Nanobody variants against a Salinibacter DUF4279 protein

A tryptophan on one of the target's strands, met by both CDR1 and CDR3 of the starting nanobody, marks the binding site on this DUF4279 domain-containing protein from Salinibacter. All structures and binding effects described here are computed, not measured, and may be mistaken.

Target sequence: MPDDASNEPVRFGFSATLRVLCAADRHDEIETVTGLTPTHQHEHGDPGLLGRPWPKDLWVLESPLPRGAPLDKHLGGLWERVQPHQAFFRELAAEDGIDVDLFCGYRSDCAECGFEVQPEALEIVQALPIPLEVSVVFE

Starting nanobody: QVQLVESGGGMVQPGGSLRLSCAASGFRVRGSFMSWVRRAPGKGPEWVSLITSRSDTTIYADSVKGRFTISRDNAKNTLYLQMNSLKPEDTALYYCAREFFEGGELLSYWGQGTQVTVSS

This is the structural model for those sequences.
């Protein structure tokens, strides 16, 4: 059944996050221009590991879907939110000192498992264009 | 699963050099903020160096600046710390650590460490 909500941690699942790492004060511009509220942000100078100052601003927009949803859905959902502002993100990604990427998490308990991404789900990668990074965790 | 395995530690005389390695699995070092942290005998942990998710920013604790160099090899998924002009006060258990965001929270994961001992 498609609405299988589990009480247990997902052992096979996905996440997708659009990340912008930039100089100070660009966070305001992103929200002002796009109206997108970040899922998380971290400012230059905020405390990091063991109190070390965070070296750059970080702005992230994470797919809100459950981790059990297919990667295609995570990517498509992000694209729907980003697509109206693609020219802005494209210019941002081309600017010196700013890194933009799409960070995907893949957790699996099967050594021979994989995943498939349909071409439509890759529109966000092609349109901006930006790197797609995949972090794989085998459990 | 995420694993960080440090190596390259050992005993060295003052003024010597060592190169530490941190082999990562279960994630890409390129997409992560990576740090070196050390714990000297009888002291709490001290952050040593950071390289950002891309190699455009490296930062160092004042105590090691100019002597240590952090780097990574994305093809080998490995983080390095080149330690030159070593001093007795650099004696410590050195860990590599991954900083990352998940669910809107900043998290860190540490390896088990490699011992560096600087003595005559």
């Amino acid at each position: 059944m498609p609405d299988d909500a589990s009480n247990e941690p997902v052992r096979f699942g996905f996440s997708a996050t659009l990340r912008v790492l930039c100089a100070a004060d660009r966070h305001d511009e992103i929200e002002t221009v796009t109206g997108l509220t970040p899922t998380h942000q971290h400012e230059h100078g905020d405390p990091g590991l063991l109190g070390r100052p965070w070296p750059k601003d970080l702005w992230v927009l994470e797919s809100p879907l459950p981790r059990g949803a297919p990667l295609d859905k995570h990517l498509g959902g992000l694209w729907e939110r980003v697509q109206p502002h693609q020219a802005f993100f494209r210019e941002l990604a081309a600017e010196d000192g700013i890194d933009v990427d799409l960070f995907c998490g893949y957790r699996s308990d099967c050594a021979e498992c994989g995943f498939e991404v349909q071409p439509e789900a890759l529109e966000i990668v092609q349109a901006l264009p930006i790197p797609l990074e995949v972090s794989v965790v085998f459990e | 699963q995420v694993q960080l395995v440090e190596s390259g530690g050992g005993m060295v005389q003052p003024g010597g050099s060592l190169r530490l390695s941190c082999a990562a699995s279960g994630f890409r070092v390129r997409g992560s903020f990576m740090s070196w942290v050390r714990r000297a005998p009888g002291k709490g942990p001290e952050w040593v160096s950071l390289i950002t998710s891309r190699s455009d920013t490296t930062i160092y604790a004042d105590s090691v600046k100019g002597r240590f160099t952090i780097s990574r090899d994305n093809a080998k998924n490995t983080l390095y710390l080149q330690m030159n002009s070593l001093k007795p006060e650099d004696t410590a258990l050195y860990y590599c650590a991954r900083e990352f965001f998940e669910g809107g929270e900043l998290l860190s994961y540490w390896g088990q460490g490699t011992q560096v001992t600087v003595s005559s």

Numbering is sequential along each chain and follows no antibody scheme. Each round substitutes binder residues in the best design so far and is compared with that design.

Round 1 makes G26L in CDR1, which is predicted to strengthen binding. The glycine only grazes target Val136 and Val137. Leucine rests against target Val136 and Phe138 and forms a backbone-to-backbone hydrogen bond with Val136, so its side chain may help hold the loop against this nonpolar strand. G26L is carried forward.

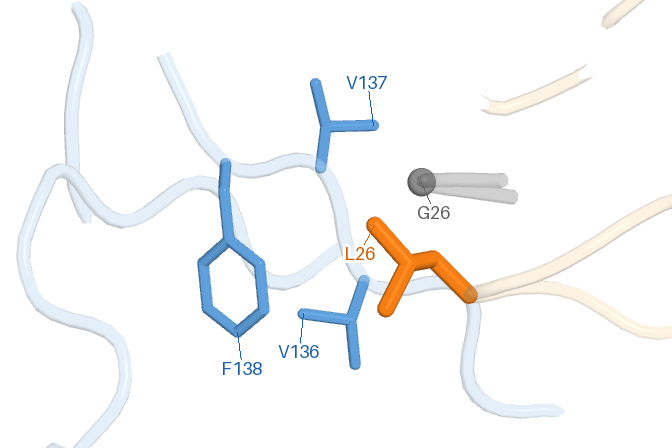
G26L beside target Val136, Val137 and Phe138, with the old residue gray, the new one orange and the target's residues blue. Throughout, dashed lines are the polar contacts of just the one model drawn; some don't hold up in repeat predictions, and the text doesn't count them.

With R54Y in CDR2, computed binding goes up in round 2. The arginine lies against target Asp99 and Pro131. Tyrosine keeps these contacts, adds packing with target Asp101 and hydrogen-bonds to Asp101 and Glu133. A broad ring with a polar tip appears to suit this acidic patch, and R54Y is kept.

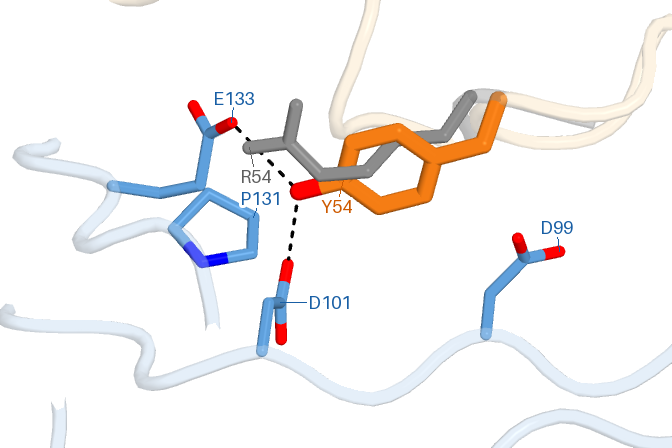
R54Y with target Asp99, Asp101, Pro131 and Glu133.

Round 3 pairs R30Y in CDR1 with L50D in CDR2 and underperforms severely in silico. Beforehand, binder Arg30 brushes target Glu133, and binder Leu50 sits against target Arg52 and Pro55. The variant cannot be placed reliably on the target. Burying a charge at position 50 could be costly, but neither substitution is tested alone.

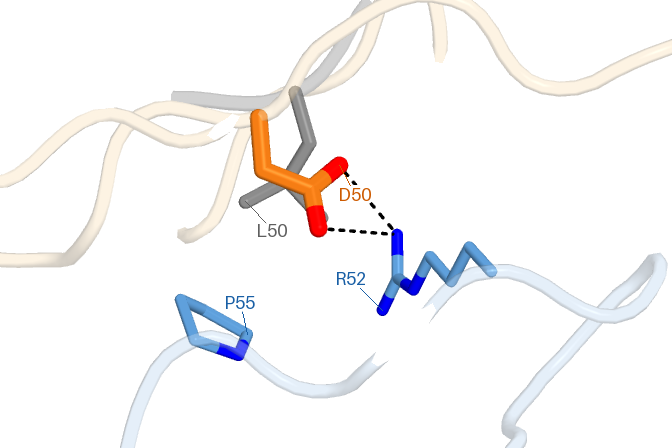
L50D with target Arg52 and Pro55.

In round 4, R98P in CDR3 is predicted to weaken binding. The arginine hydrogen-bonds to target Ser135, whereas proline makes no lasting contact, and binder Leu26 loses its hold on target Val136 and Phe138. Proline cannot donate a hydrogen bond and may also distort the base of the loop.

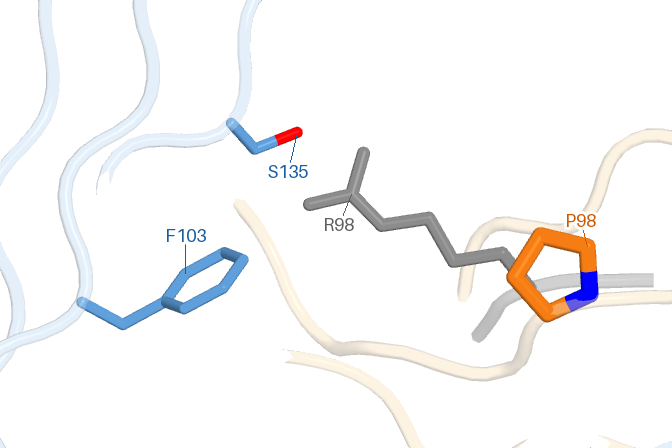
R98P with target Phe103 and Ser135.

Round 5 places L107D in CDR3, and computed binding goes down. The leucine only skims target Arg107, and aspartate forms no stable pair with it despite the opposite charge. Binder Tyr109 also loses its hydrogen bond to that arginine, suggesting that the leucine helps position its neighbors.

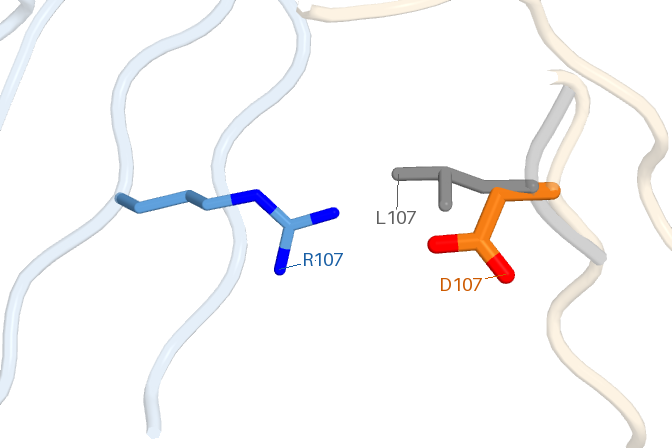
L107D with target Arg107.

S55Q in CDR2 leaves computed binding about the same in round 6. Serine hydrogen-bonds to target Lys56, while glutamine bonds to target Asp99 and lies against it and Gly97. One polar contact seems to offset the other, and the serine stays.

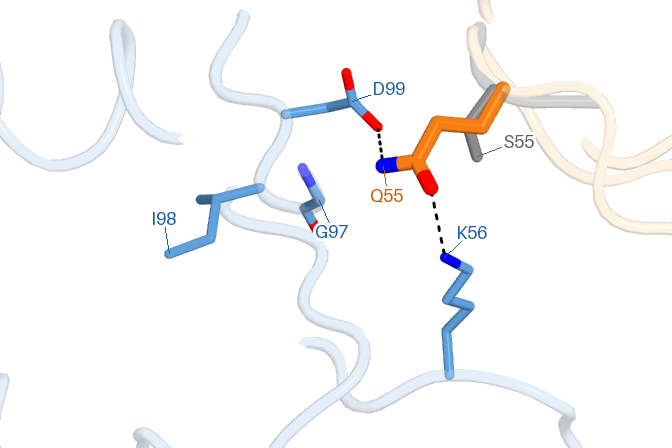
S55Q with target Lys56, Gly97 and Asp99.

Round 7 tests E102R in CDR3, which underperforms in silico. The glutamate forms salt bridges with target Arg67 and Arg107 and a hydrogen bond with target Ser15. The substitution removes these and puts a positive charge near both target arginines, where it is probably repelled.

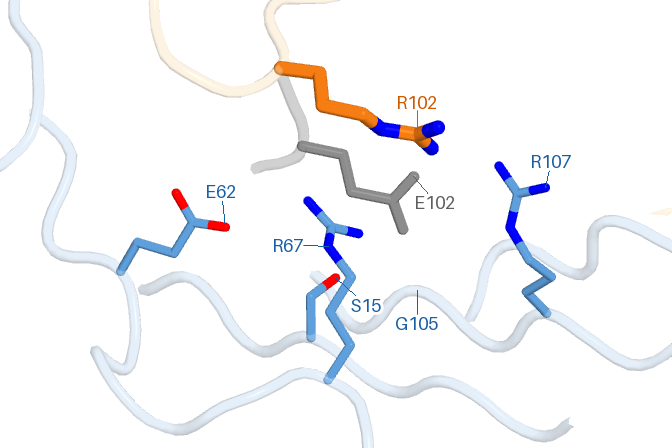
E102R with target Ser15, Arg67 and Arg107.

E102T, in round 8, is predicted to weaken binding. Threonine is short and neutral, and no persistent contact replaces the glutamate's salt bridges. Avoiding repulsion is apparently not enough at this position.

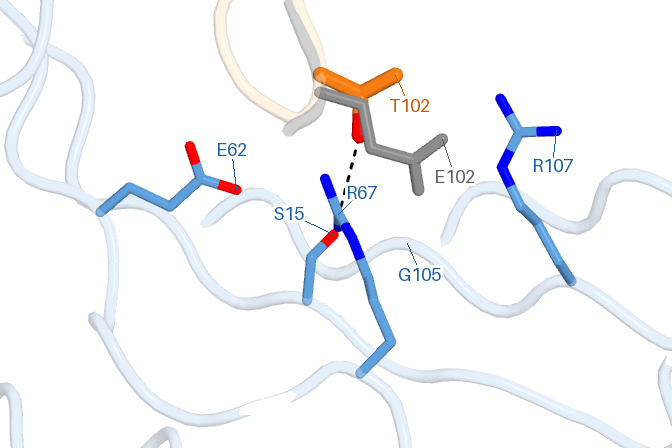
E102T with target Ser15, Arg67 and Arg107.

Round 9 combines R28H in CDR1 with R98Y in CDR3, and computed binding falls. Binder Arg28 had lightly touched target Glu133, and binder Arg98 had bonded to target Ser135; neither replacement holds a contact. The nanobody shifts, bringing its Arg30 to target Asp99 and Asp101 while its Leu26 leaves target Val136 and Phe138. The loss cannot be assigned to either substitution alone.

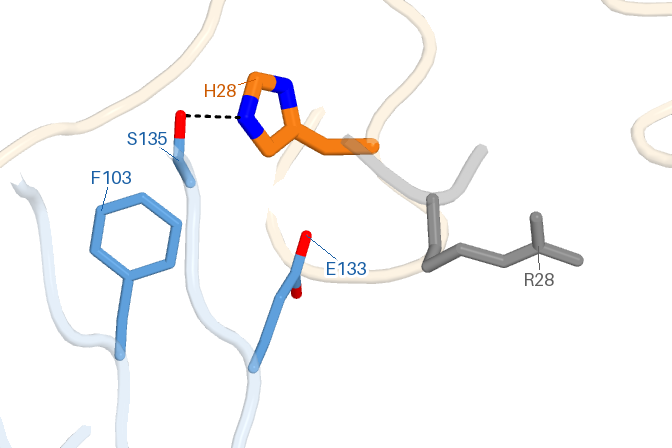
R28H with target Phe103, Glu133 and Ser135.

In round 10, E102Y underperforms in silico. Tyrosine spreads over target Ser15, Arg67, Gly105 and Arg107 but lacks the glutamate's salt bridges. Broader packing seems a poor exchange for charge pairing on this basic patch.

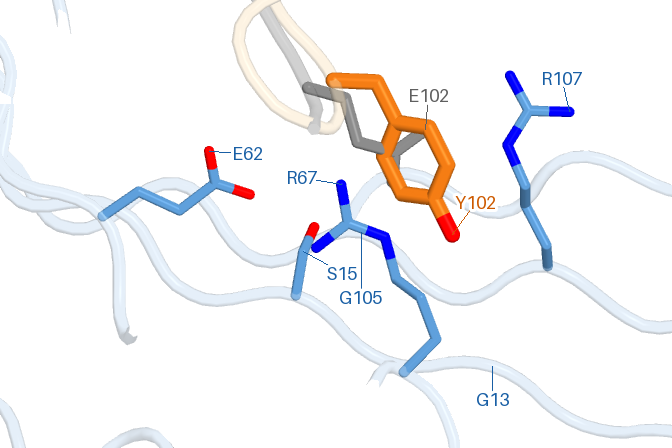
E102Y with target Ser15, Arg67, Gly105 and Arg107.

Round 11 joins S53G in CDR2 to E102F and is predicted to weaken binding greatly. Glycine gives up the serine's faint contact with target Leu21 and Asp99. Phenylalanine covers target Arg67 and Arg107 without balancing their charge, and binder Leu26 comes away from target Val136 and Phe138. The missing salt bridges probably contribute, though the glycine's share is unknown.

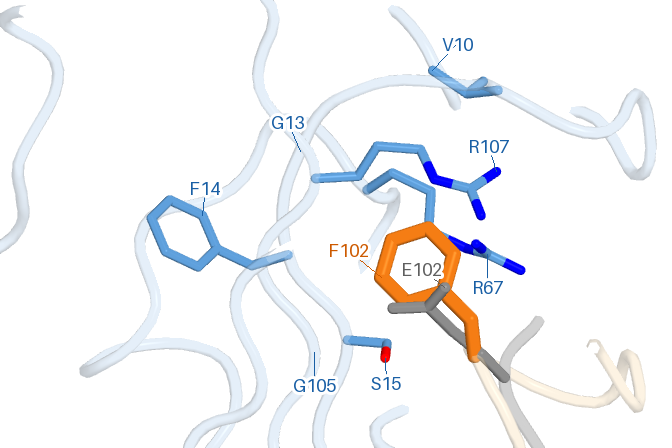
E102F with target Gly13, Ser15, Arg67, Gly105 and Arg107.

With T57W in CDR2, computed binding goes down in round 12. Threonine sits at the fringe of target Pro55 and Lys56, and tryptophan only grazes Pro55. These marginal contacts do not explain the result.

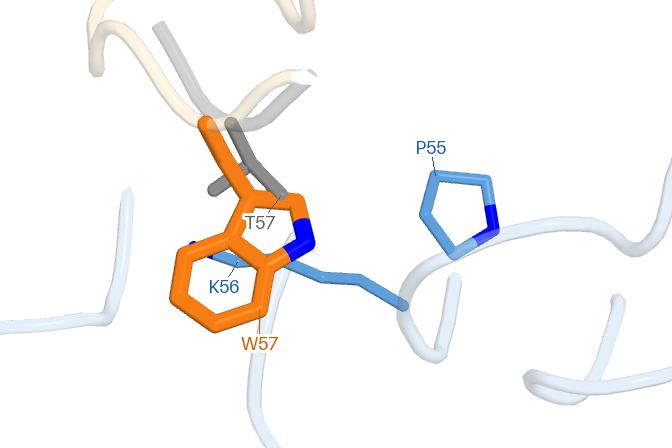
T57W with target Pro55 and Lys56.

Round 13 makes L106V in CDR3, which performs about as well in silico as the best design so far. Leucine rests on target Trp54, while the shorter valine just reaches target His42. Binder Phe101 also loses contact with the tryptophan, but a new hydrogen bond from binder Glu99 to the backbone of target Leu49 may compensate. The leucine is retained.

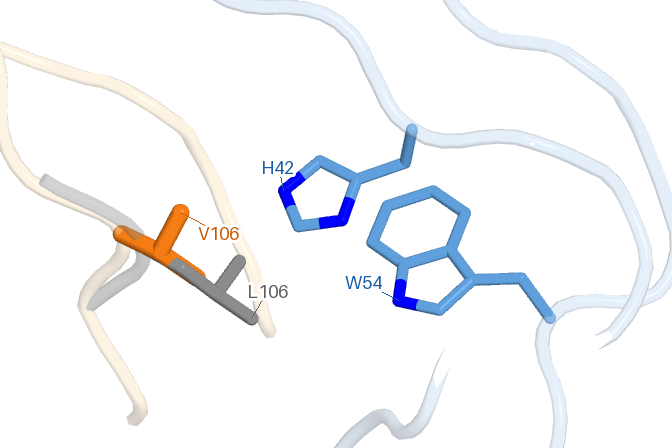
L106V with target His42 and Trp54.

E102Q is predicted to weaken binding in round 14. Glutamine makes only glancing contacts, including with target Ser15 and Arg107, and binder Leu26 loses its grip on the target strand. Because glutamine has nearly the shape of glutamate, this comparison points most directly to the negative charge as the useful feature.

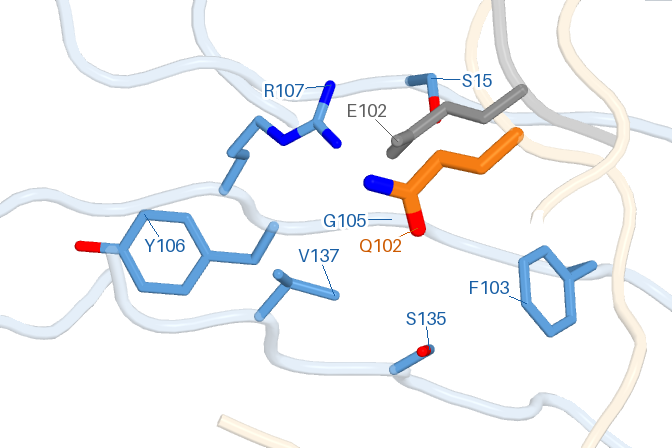
E102Q with target Ser15, Phe103, Gly105 and Arg107.

Round 15 introduces L26H in CDR1 and G103K in CDR3, with essentially no change in computed binding. Histidine reproduces the leucine's contacts with target Val136 and Phe138. Lysine keeps the glycine's backbone hydrogen bond to target Glu62, lies along Glu62 and Arg67, and bonds to the backbone of target Leu65, while binder Glu102 loses its packing against Arg67. The pair is not carried forward.

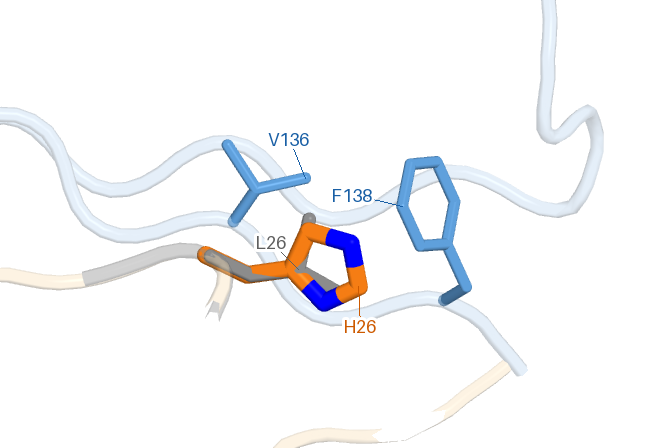
L26H with target Val136 and Phe138.

In round 16, R28T in CDR1 with S53L in CDR2 outperforms the best design so far in silico. Threonine hydrogen-bonds to target Glu133, which the arginine only brushed. Leucine settles against target Leu21, which the serine scarcely reached. Either the polar bond or the hydrophobic contact could account for the gain, and both substitutions are kept.

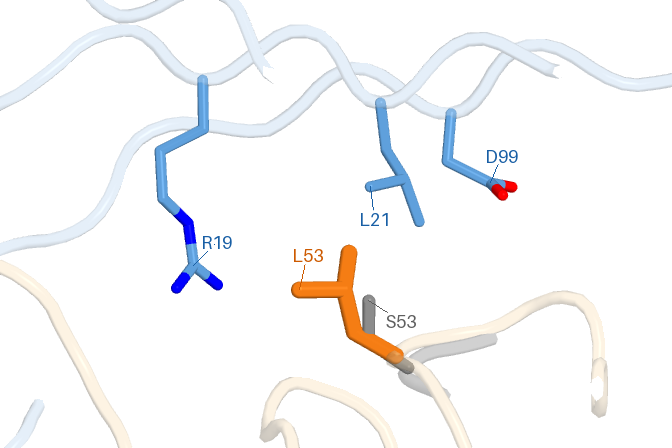
S53L with target Arg19, Leu21 and Asp99.

Round 17 makes Y54N, and computed binding drops sharply. Tyrosine spans target Asp99, Asp101, Pro131 and Glu133, whereas asparagine retains only the contact with Asp99. Although polar, it appears too short to preserve the hydrogen bonds to target Asp101 and Glu133.

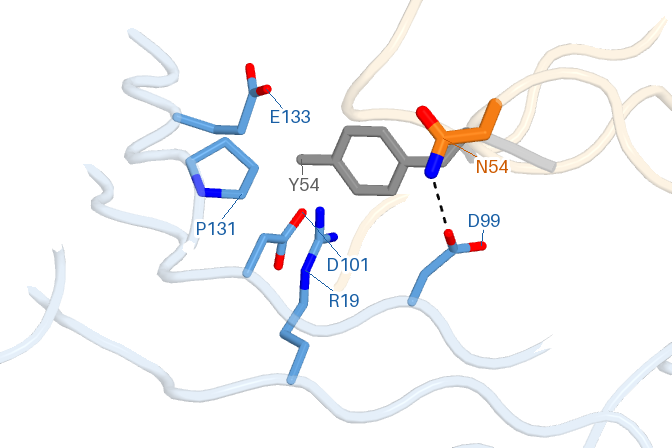
Y54N with target Asp99, Asp101, Pro131 and Glu133.

T57V in CDR2 and F100P in CDR3 are together predicted to weaken binding greatly in round 18. Valine keeps the threonine's contact with target Lys56 but not Pro55, and proline loses the phenylalanine's packing against target Phe103. Binder Glu102 cedes its salt bridge with target Arg107 to binder Glu105, and binder Leu106 leaves target Trp54. Proline may reshape CDR3, but its effect is not isolated.

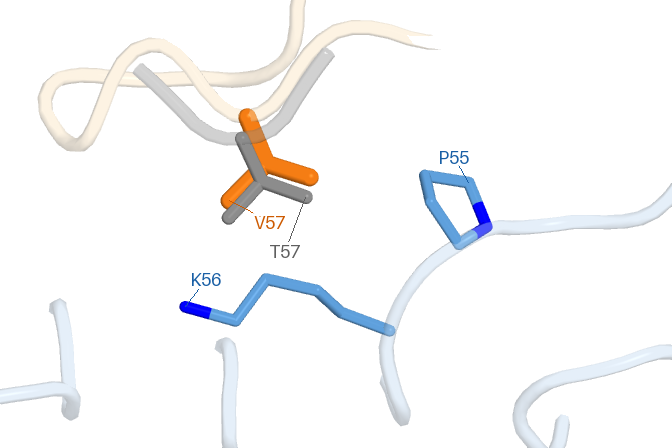
T57V with target Pro55 and Lys56.

The best design overall comes from round 16 and carries G26L, R28T, S53L and R54Y. It far outperforms the starting nanobody in silico, and its interface is modelled with confidence.

Final sequence: QVQLVESGGGMVQPGGSLRLSCAASLFTVRGSFMSWVRRAPGKGPEWVSLITLYSDTTIYADSVKGRFTISRDNAKNTLYLQMNSLKPEDTALYYCAREFFEGGELLSYWGQGTQVTVSS

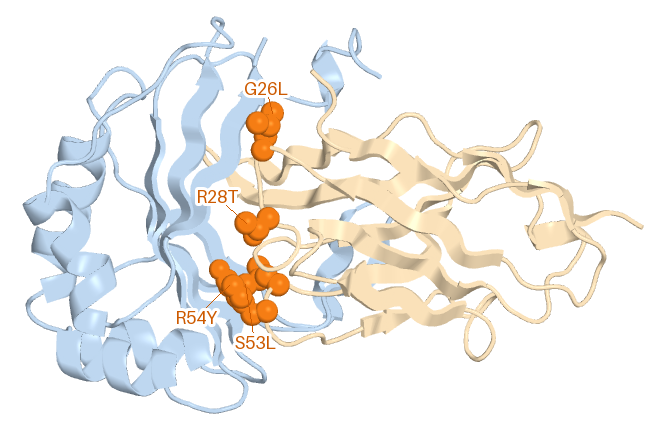
The whole final complex, with the target pale blue, the binder pale orange and the side chains that differ from the start as orange spheres.

The predictions favor a binder that matches both charged patches on this target. Binder position 102 calls for a negative charge facing target Arg67 and Arg107, with glutamate preferred over every replacement tried. Position 54 does best with tyrosine, which reaches target Asp101 and Glu133. Position 26 favors a side chain large enough to lie against target Val136 and Phe138, such as leucine or possibly histidine. Binder Thr28 and Leu53 are favored as a pair, facing target Glu133 and Leu21.

In the modelled complex, binder Phe33, Phe101 and Leu106 surround target Trp54, nonpolar framework residues cover target Leu50, and binder Glu99 pairs with target Arg52. Of these, only position 106 is varied, and it tolerates valine. The predictions argue against a neutral or positive residue at binder position 102, a short one at 54, aspartate at 107, tryptophan at 57 and proline at 98. Aspartate at 50 and proline at 100 are also suspect, although each appears only alongside another substitution.